Engineer: Our target is a Chryseobacterium protein containing a CarboxypepD_reg-like domain.

Its sequence: MKLYFLNATFIFFLISCVATPDYYEGYIFTKEKKPLPNIKVCEINKNNCTITDNKGFFKMKKTKSSINDLAISYKNKPLDTIKTVWSNHGERISYSFVEGKKDTIFIDL

The starting nanobody: QVQLVETGGGLVQPGGSLKLSCAASGSDFSSYIMGWYRQAPGKQRELVATMSNNGNIYSEDSVKGRFTISRDNAKNTVYLQMNSLKPEDTAVYYCNAEGLYPGGPDYWGQGTQVTVSS

Predicted starting complex, target first:
């Protein structure tokens, strides 16, 4: 009777949880540095929208699965698109208009 | 689909207060940007205040400091607290749910009359 011992090697997968932002935030101004209030800000390809307040500020919880660019409009007229994801030659992903950044976009009206 | 019903309008003296309510039925109320508009006789409908689902608020300058929009998502209801009312505030007040995406359909209530007169 031969007994074979199999070495079970447990491979520890280091799951690197890259913390993604929970919400978008920022300011919408004119090129003349005036706040744009009541601008509709929508996550592209999602049913997820907010508005800017009287100071041109918006804050919006993102959908769980992704970080998306933001379409901005006034009275259903498109104004611009806010780019939120940046790639530097494929080496690094950085984010704009996400939690903690409080970025400002200046748009030409 | 969202259906909206306004209540709380009435006759009030200048300097008085009213609280309007807008009860919503249908799915996804908590996702909508909610607003109050008003239309005086012979005038175009104008925005009064809007509020996003996460609490961002815009108010027109003519009502800022006097009117407060609020919402209760558990009750599917949006409110307009109107203080220091003036005769110029006399209008039909409409509740609005903005479309969920650019170009999506808006939903409107039937309106409630507010009259500010001595």
């Amino acid at each position: 009777m031969k007994l074979y011992f199999l070495n079970a090697t447990f491979i520890f997968f280091l799951i690197s949880c890259v913390a993604t932002p929970d919400y978008y935030e920022g300011y919408i101004f004119t090129k003349e540095k005036k706040p744009l209030p009541n601008i509709k800000v929508c996550e592209i390809n999602k049913n997820n929208c907010t508005i800017t307040d009287n100071k041109g500020f918006f804050k919006m919880k993102k959908t769980k699965s992704s970080i998306n660019d933001l379409a901005i409009s006034y009275k259903n007229k498109p104004l611009d698109t806010i780019k939120t994801v940046w790639s530097n030659h494929g080496e690094r992903i950085s984010y704009s208009f996400v939690e903690g950044k409080k970025d400002t976009i200046f748009i030409d009206l | 689909q969202v259906q909206l019903v306004e209540t709380g309008g009435g006759l009030v003296q200048p300097g008085g207060s009213l609280k309007l309510s807008c009860a919503a039925s249908g799915s996804d109320f908590s996702s909508y940007i909610m607003g109050w508009y008003r239309q005086a006789p012979g005038k175009q409908r104008e925005l009064v205040a809007t509020m996003s689902n996460n609490g961002n608020i815009y108010s027109e300058d003519s009502v800022k400091g006097r009117f407060t929009i609020s919402r209760d998502n558990a009750k599917n209801t949006v409110y307009l607290q109107m203080n220091s009312l003036k005769p110029e505030d006399t209008a039909v007040y409409y509740c609005n749910a903005e479309g969920l995406y650019p170009g999506g359909p808006d939903y409107w209530g039937q309106g409630t009359q507010v009259t500010v007169s001595s």

Where does the nanobody sit?

Analyst: On a patch of strands and loops around target N38, K40, C42 and I51. Numbering is sequential along each chain, with no antibody scheme. All structures and binding outcomes here are computed predictions, not measurements.

Engineer: The first step is Y58R in CDR2, where the tyrosine rests against target P37, N38 and N54. Does it improve or spoil binding?

Analyst: It spoils predicted binding badly, leaving no reliable pose. The flat ring probably suits this surface better than a flexible, charged chain. The start remains our working design.

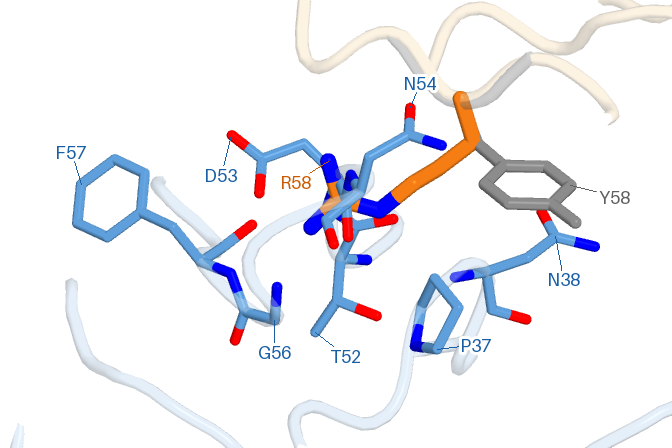
Y58R overlaid on the earlier pose near target P37, N38 and N54, with the old side chain gray, the new one orange and target residues blue. Each close-up shows one of several predicted models, with close polar atoms joined by dashes; the description keeps to bonds found in a majority of the models.

Engineer: Binder N56 hydrogen-bonds to the backbone of target I51 and F57, and L100 in CDR3 touches target N47. With N56I and L100P together: tighter, looser or the same?

Analyst: Much tighter, as modelled, and both are kept. I56 lies against target I51 and D53. P100 still touches target N47 and adds a backbone hydrogen bond with N48, while target K40 gains a salt bridge to binder E98 and a bond to the binder's Y101 backbone. Nonpolar packing and a stiffer loop may both help, but their shares can't be separated.

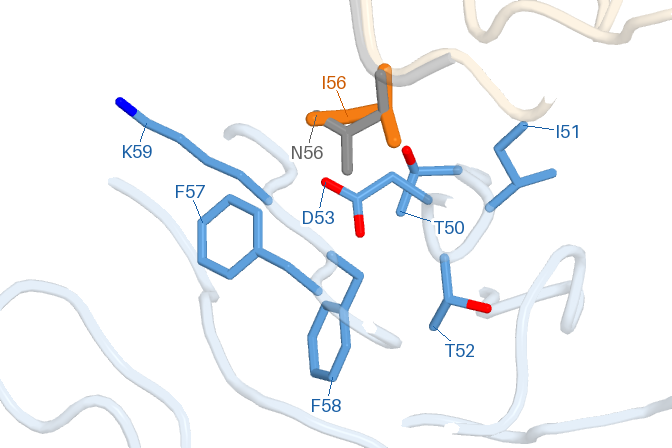
N56I beside target I51, D53 and F57.

Engineer: In CDR1, I33 contacts target K40 and I51. How would affinity compare with I33H?

Analyst: Predicted affinity is far lower, with no dependable placement, so I33 stays. A polar ring is probably a poor partner for isoleucine and the hydrocarbon stem of lysine.

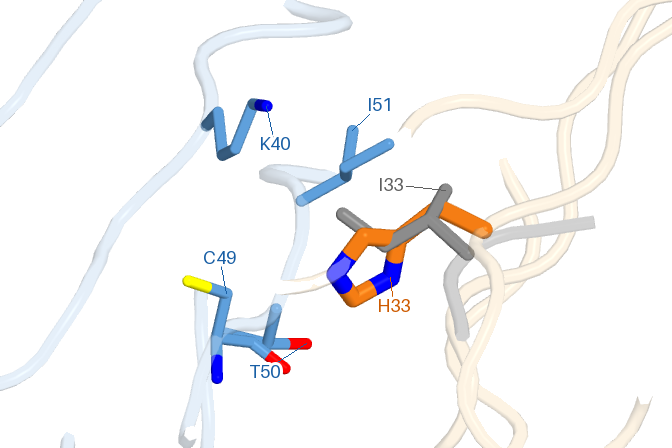
I33H beside target K40, C49, T50 and I51.

Engineer: What would you expect from I56L with Y58R? Binder I56 touches target I51 and D53, and Y58 meets target P37, N38 and N54.

Analyst: Much weaker computed binding and no settled pose, so neither is kept. Y58R was already damaging alone and could account for this, which tells us little about leucine.

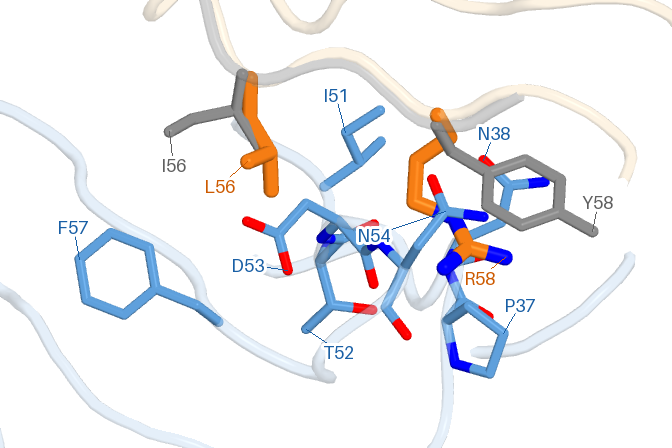
I56L and Y58R overlaid on the earlier pose near target P37, N38, I51 and D53.

Engineer: Does I33L, at that contact with target K40 and I51, help or hurt?

Analyst: Neither, in the prediction, and I33 stays. Leucine holds both contacts and adds target T50, suggesting that a similar aliphatic chain can serve. The binder's own T50 trades its hydrogen bond to target N38 for contact with I51.

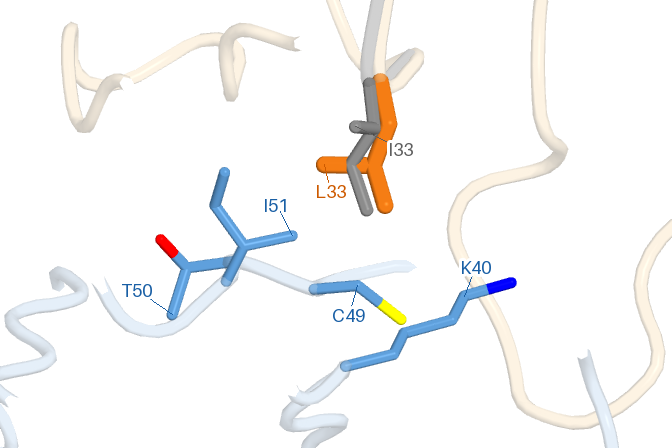
I33L among target K40, T50 and I51.

Engineer: In the working design, binder T50 still bonds to target N38. Your verdict on T50L?

Analyst: Looser, as modelled, so it is dropped. Leucine reaches target I51 but cannot make the hydrogen bond. A polar side chain may suit this spot, though the previous step lost that bond without penalty.

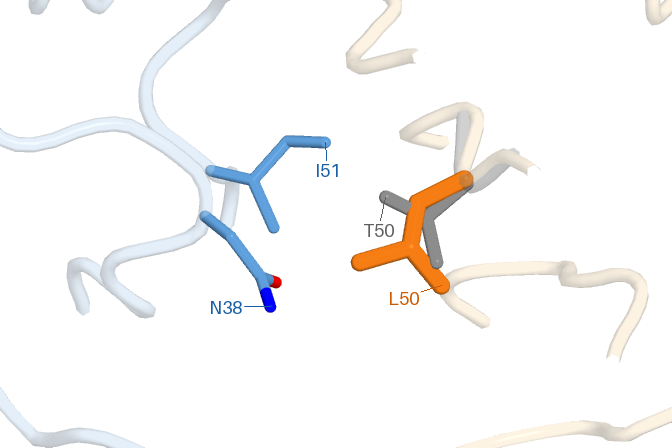
T50L near target N38 and I51.

Engineer: G103 in CDR3 has no lasting contact with the target. How does G103V compare?

Analyst: Its predicted affinity is higher, and it joins the working design. Valine meets target N76 and P78, while binder P102 gains contact with target A71 and a backbone bond to S73. The added side chain seems to anchor the loop on unused surface.

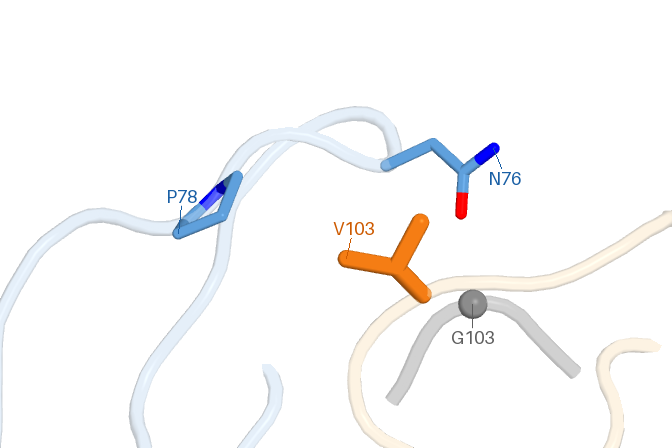
G103V with target N76 and P78.

Engineer: Binder I33 touches target K40 and I51, and the backbone of binder G104 bonds to target N76. What should I33T with G104H do?

Analyst: Weaken binding greatly, by the prediction, so both are discarded. Threonine makes no stable contact, histidine hydrogen-bonds to target K40, and the binder's P100 and P102 lose their packing against target N47 and A71. Less nonpolar bulk at 33, a disturbed CDR3, or both could be responsible.

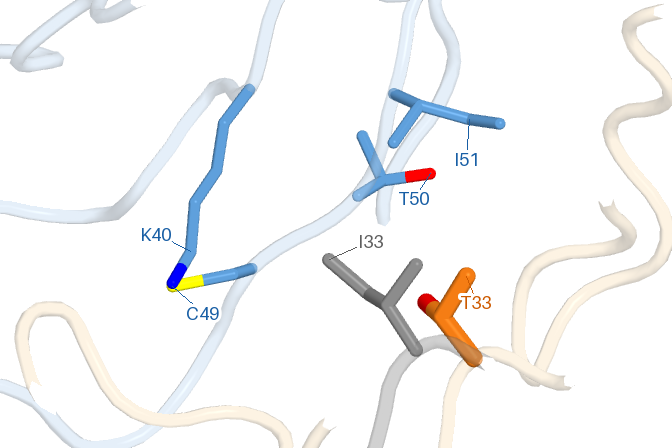
I33T near target K40 and I51.

Engineer: Binder P102 sits against target C42 and A71, its backbone bonded to S73. Does P102F improve or spoil things?

Analyst: It sharply spoils computed binding, and proline stays. Phenylalanine touches target A71 and S73 but loses C42 and the hydrogen bond, and binder V103 leaves target P78. Proline's compact, rigid ring probably sets the loop's shape.

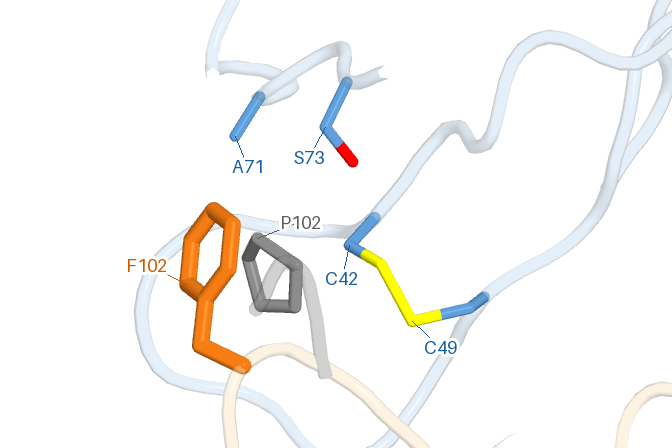
P102F beside target C42, A71 and S73.

Engineer: Binder V103 lies against target N76 and P78. Is V103M tighter, looser or the same?

Analyst: About the same in the prediction, so valine remains. Methionine covers the same residues, and its extra length apparently adds little.

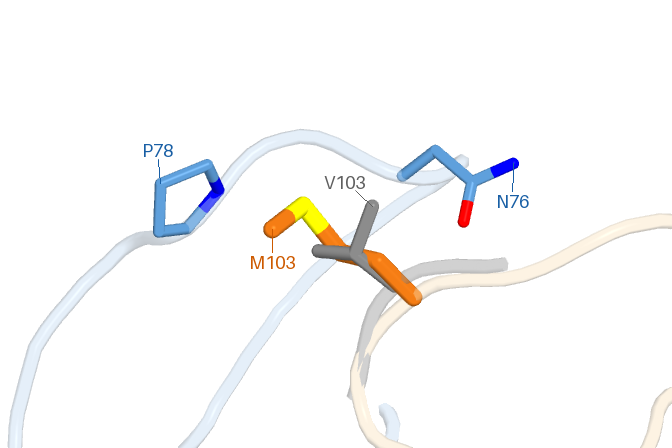
V103M next to target N76 and P78.

Engineer: S52 in CDR2 touches and hydrogen-bonds to target T50. Where would S52D leave affinity?

Analyst: Lower, as computed, so serine stays. Aspartate keeps those contacts and adds packing and a backbone bond at target I51. However, binder N54 loses its bonds to target T50 and K59 with nothing in their place, which may outweigh the gain.

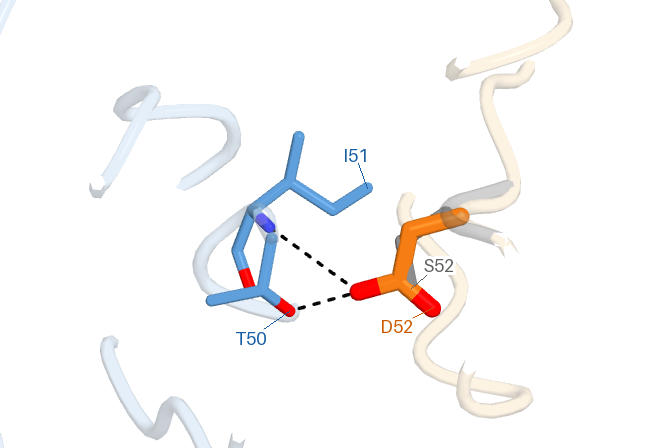
S52D beside target T50 and I51.

Engineer: What do you expect from I56L alone, where isoleucine meets target I51 and D53?

Analyst: Essentially no change in predicted binding, and I56 is retained. Leucine leans on target F57 instead, so this patch seems to accept either shape. That also points to Y58R as the trouble in the earlier pair.

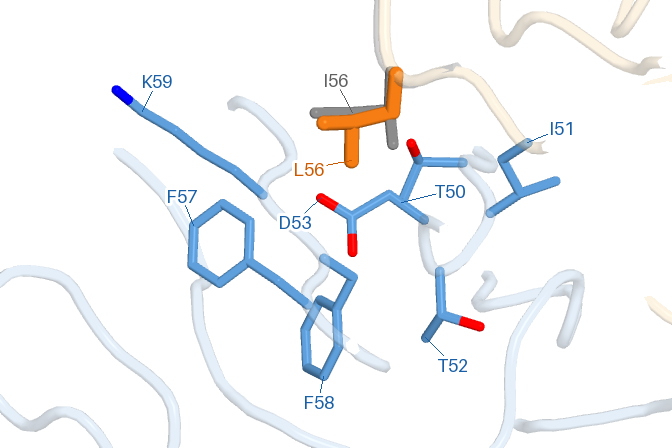
I56L among target I51, D53 and F57.

Engineer: Binder N54 hydrogen-bonds to target T50 and the backbone of K59. Does N54D help or hurt?

Analyst: It helps predicted binding and is carried forward. Aspartate rests against target K59 and M60 and bonds to the backbone of K61, while binder I56 gains target T52, F57 and K59. The negative charge plausibly suits the nearby lysines, although no salt bridge appears.

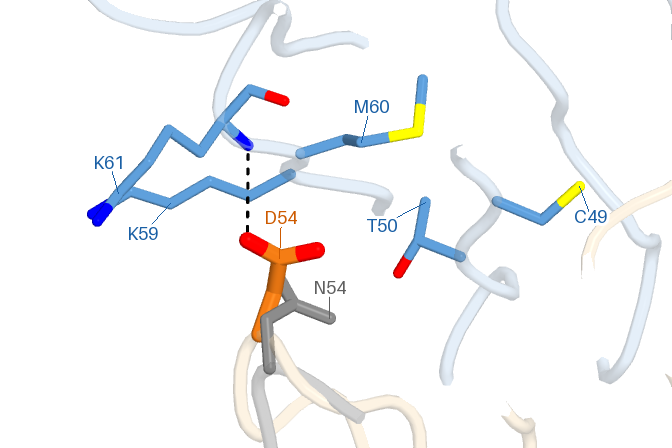
N54D near target T50, K59, M60 and K61.

Engineer: On this new working design, binder P102 still engages target C42, A71 and S73. What is the verdict on P102F now?

Analyst: Far looser again, as modelled, this time without a trustworthy pose. The CDR2 mutation evidently doesn't make up for losing proline, which stays.

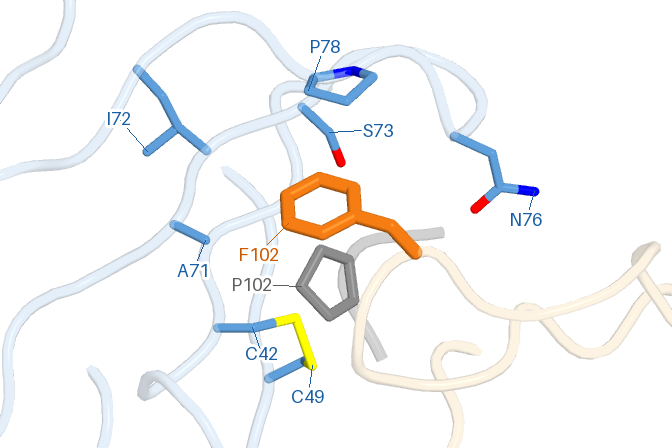
P102F among target C42, A71, S73 and P78.

Engineer: Binder T50 bonds to target N38, and the binder's G104 backbone to target N76. How would T50R with G104A compare?

Analyst: Predicted affinity is comparable, and neither is adopted. Arginine bonds to target N38 and touches I51, and alanine preserves the backbone bond. That fits a preference for hydrogen bonding at binder position 50, though the two mutations could be offsetting each other.

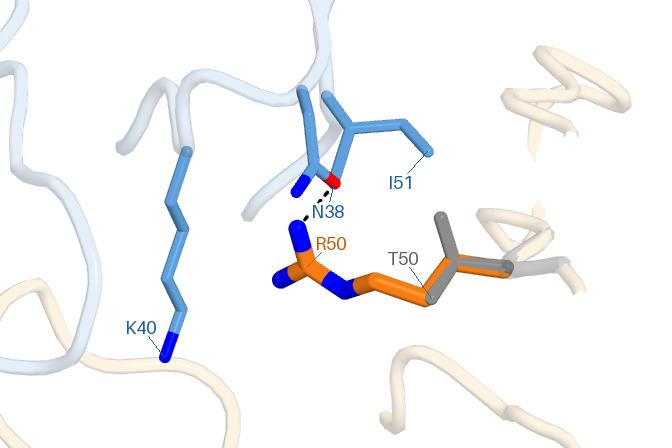
T50R beside target N38, K40 and I51.

Engineer: Binder I33 now contacts target K40, C49, T50 and I51, while Y58 covers target P37, N38 and N54. What should I33Y with Y58R do?

Analyst: Severely weaken modelled binding, with no clear pose, so both are dropped. Tyrosine may be too bulky at 33, but with Y58R present its effect is unknown.

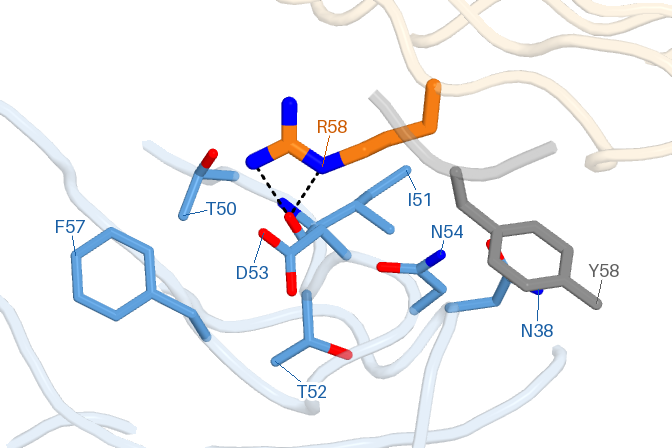
Y58R near target N38, D53 and N54.

Engineer: Binder P102 meets target C42, A71 and S73, and V103 meets target N76 and P78. Do P102H and V103S together improve or spoil binding?

Analyst: They spoil it heavily in the prediction, and neither is kept. No convincing pose emerges. Losing proline's rigidity or valine's nonpolar surface could explain it, but this step can't distinguish them.

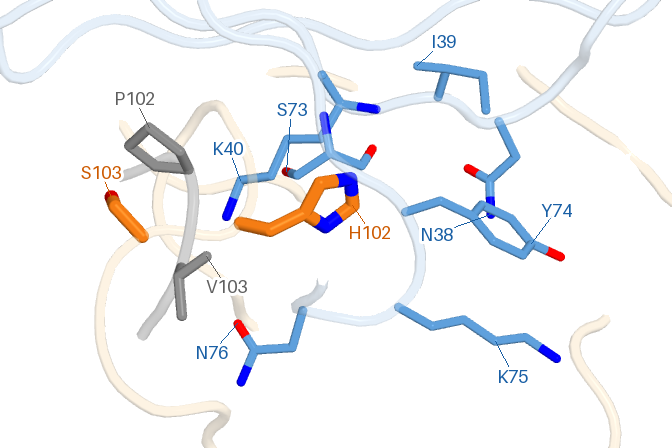
P102H and V103S overlaid on the earlier pose near target K40, S73 and N76.

Engineer: Which design comes out best overall?

Analyst: The one carrying N54D, N56I, L100P and G103V. Its predicted binding is far better than the start's, and its interface is modelled with confidence.

Its sequence: QVQLVETGGGLVQPGGSLKLSCAASGSDFSSYIMGWYRQAPGKQRELVATMSNDGIIYSEDSVKGRFTISRDNAKNTVYLQMNSLKPEDTAVYYCNAEGPYPVGPDYWGQGTQVTVSS

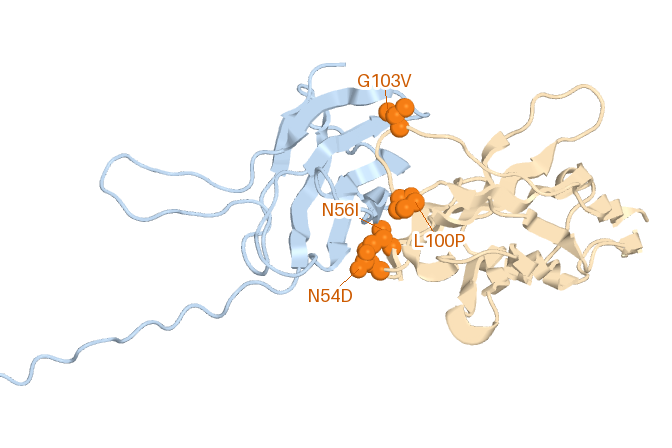
The final complex, with the target pale blue, the binder pale orange and the mutated side chains as orange spheres.

Engineer: So what does this target want from a binder?

Analyst: The predictions favor isoleucine or leucine at binder positions 33 and 56, around target I51, and tyrosine at 58 against target P37 and N38. Elsewhere in CDR2 they favor a hydrogen-bonding side chain at 50, serine at 52 and aspartate at 54, near the target's lysines.

In CDR3 they favor proline at 102 and a nonpolar chain, valine or methionine, at 103. Binder E98 and the loop's backbone hold target K40, and proline at 100 is supported only in combination with N56I.

They argue against arginine at binder position 58, histidine at 33, leucine at 50, aspartate at 52 and a bulky aromatic ring at 102.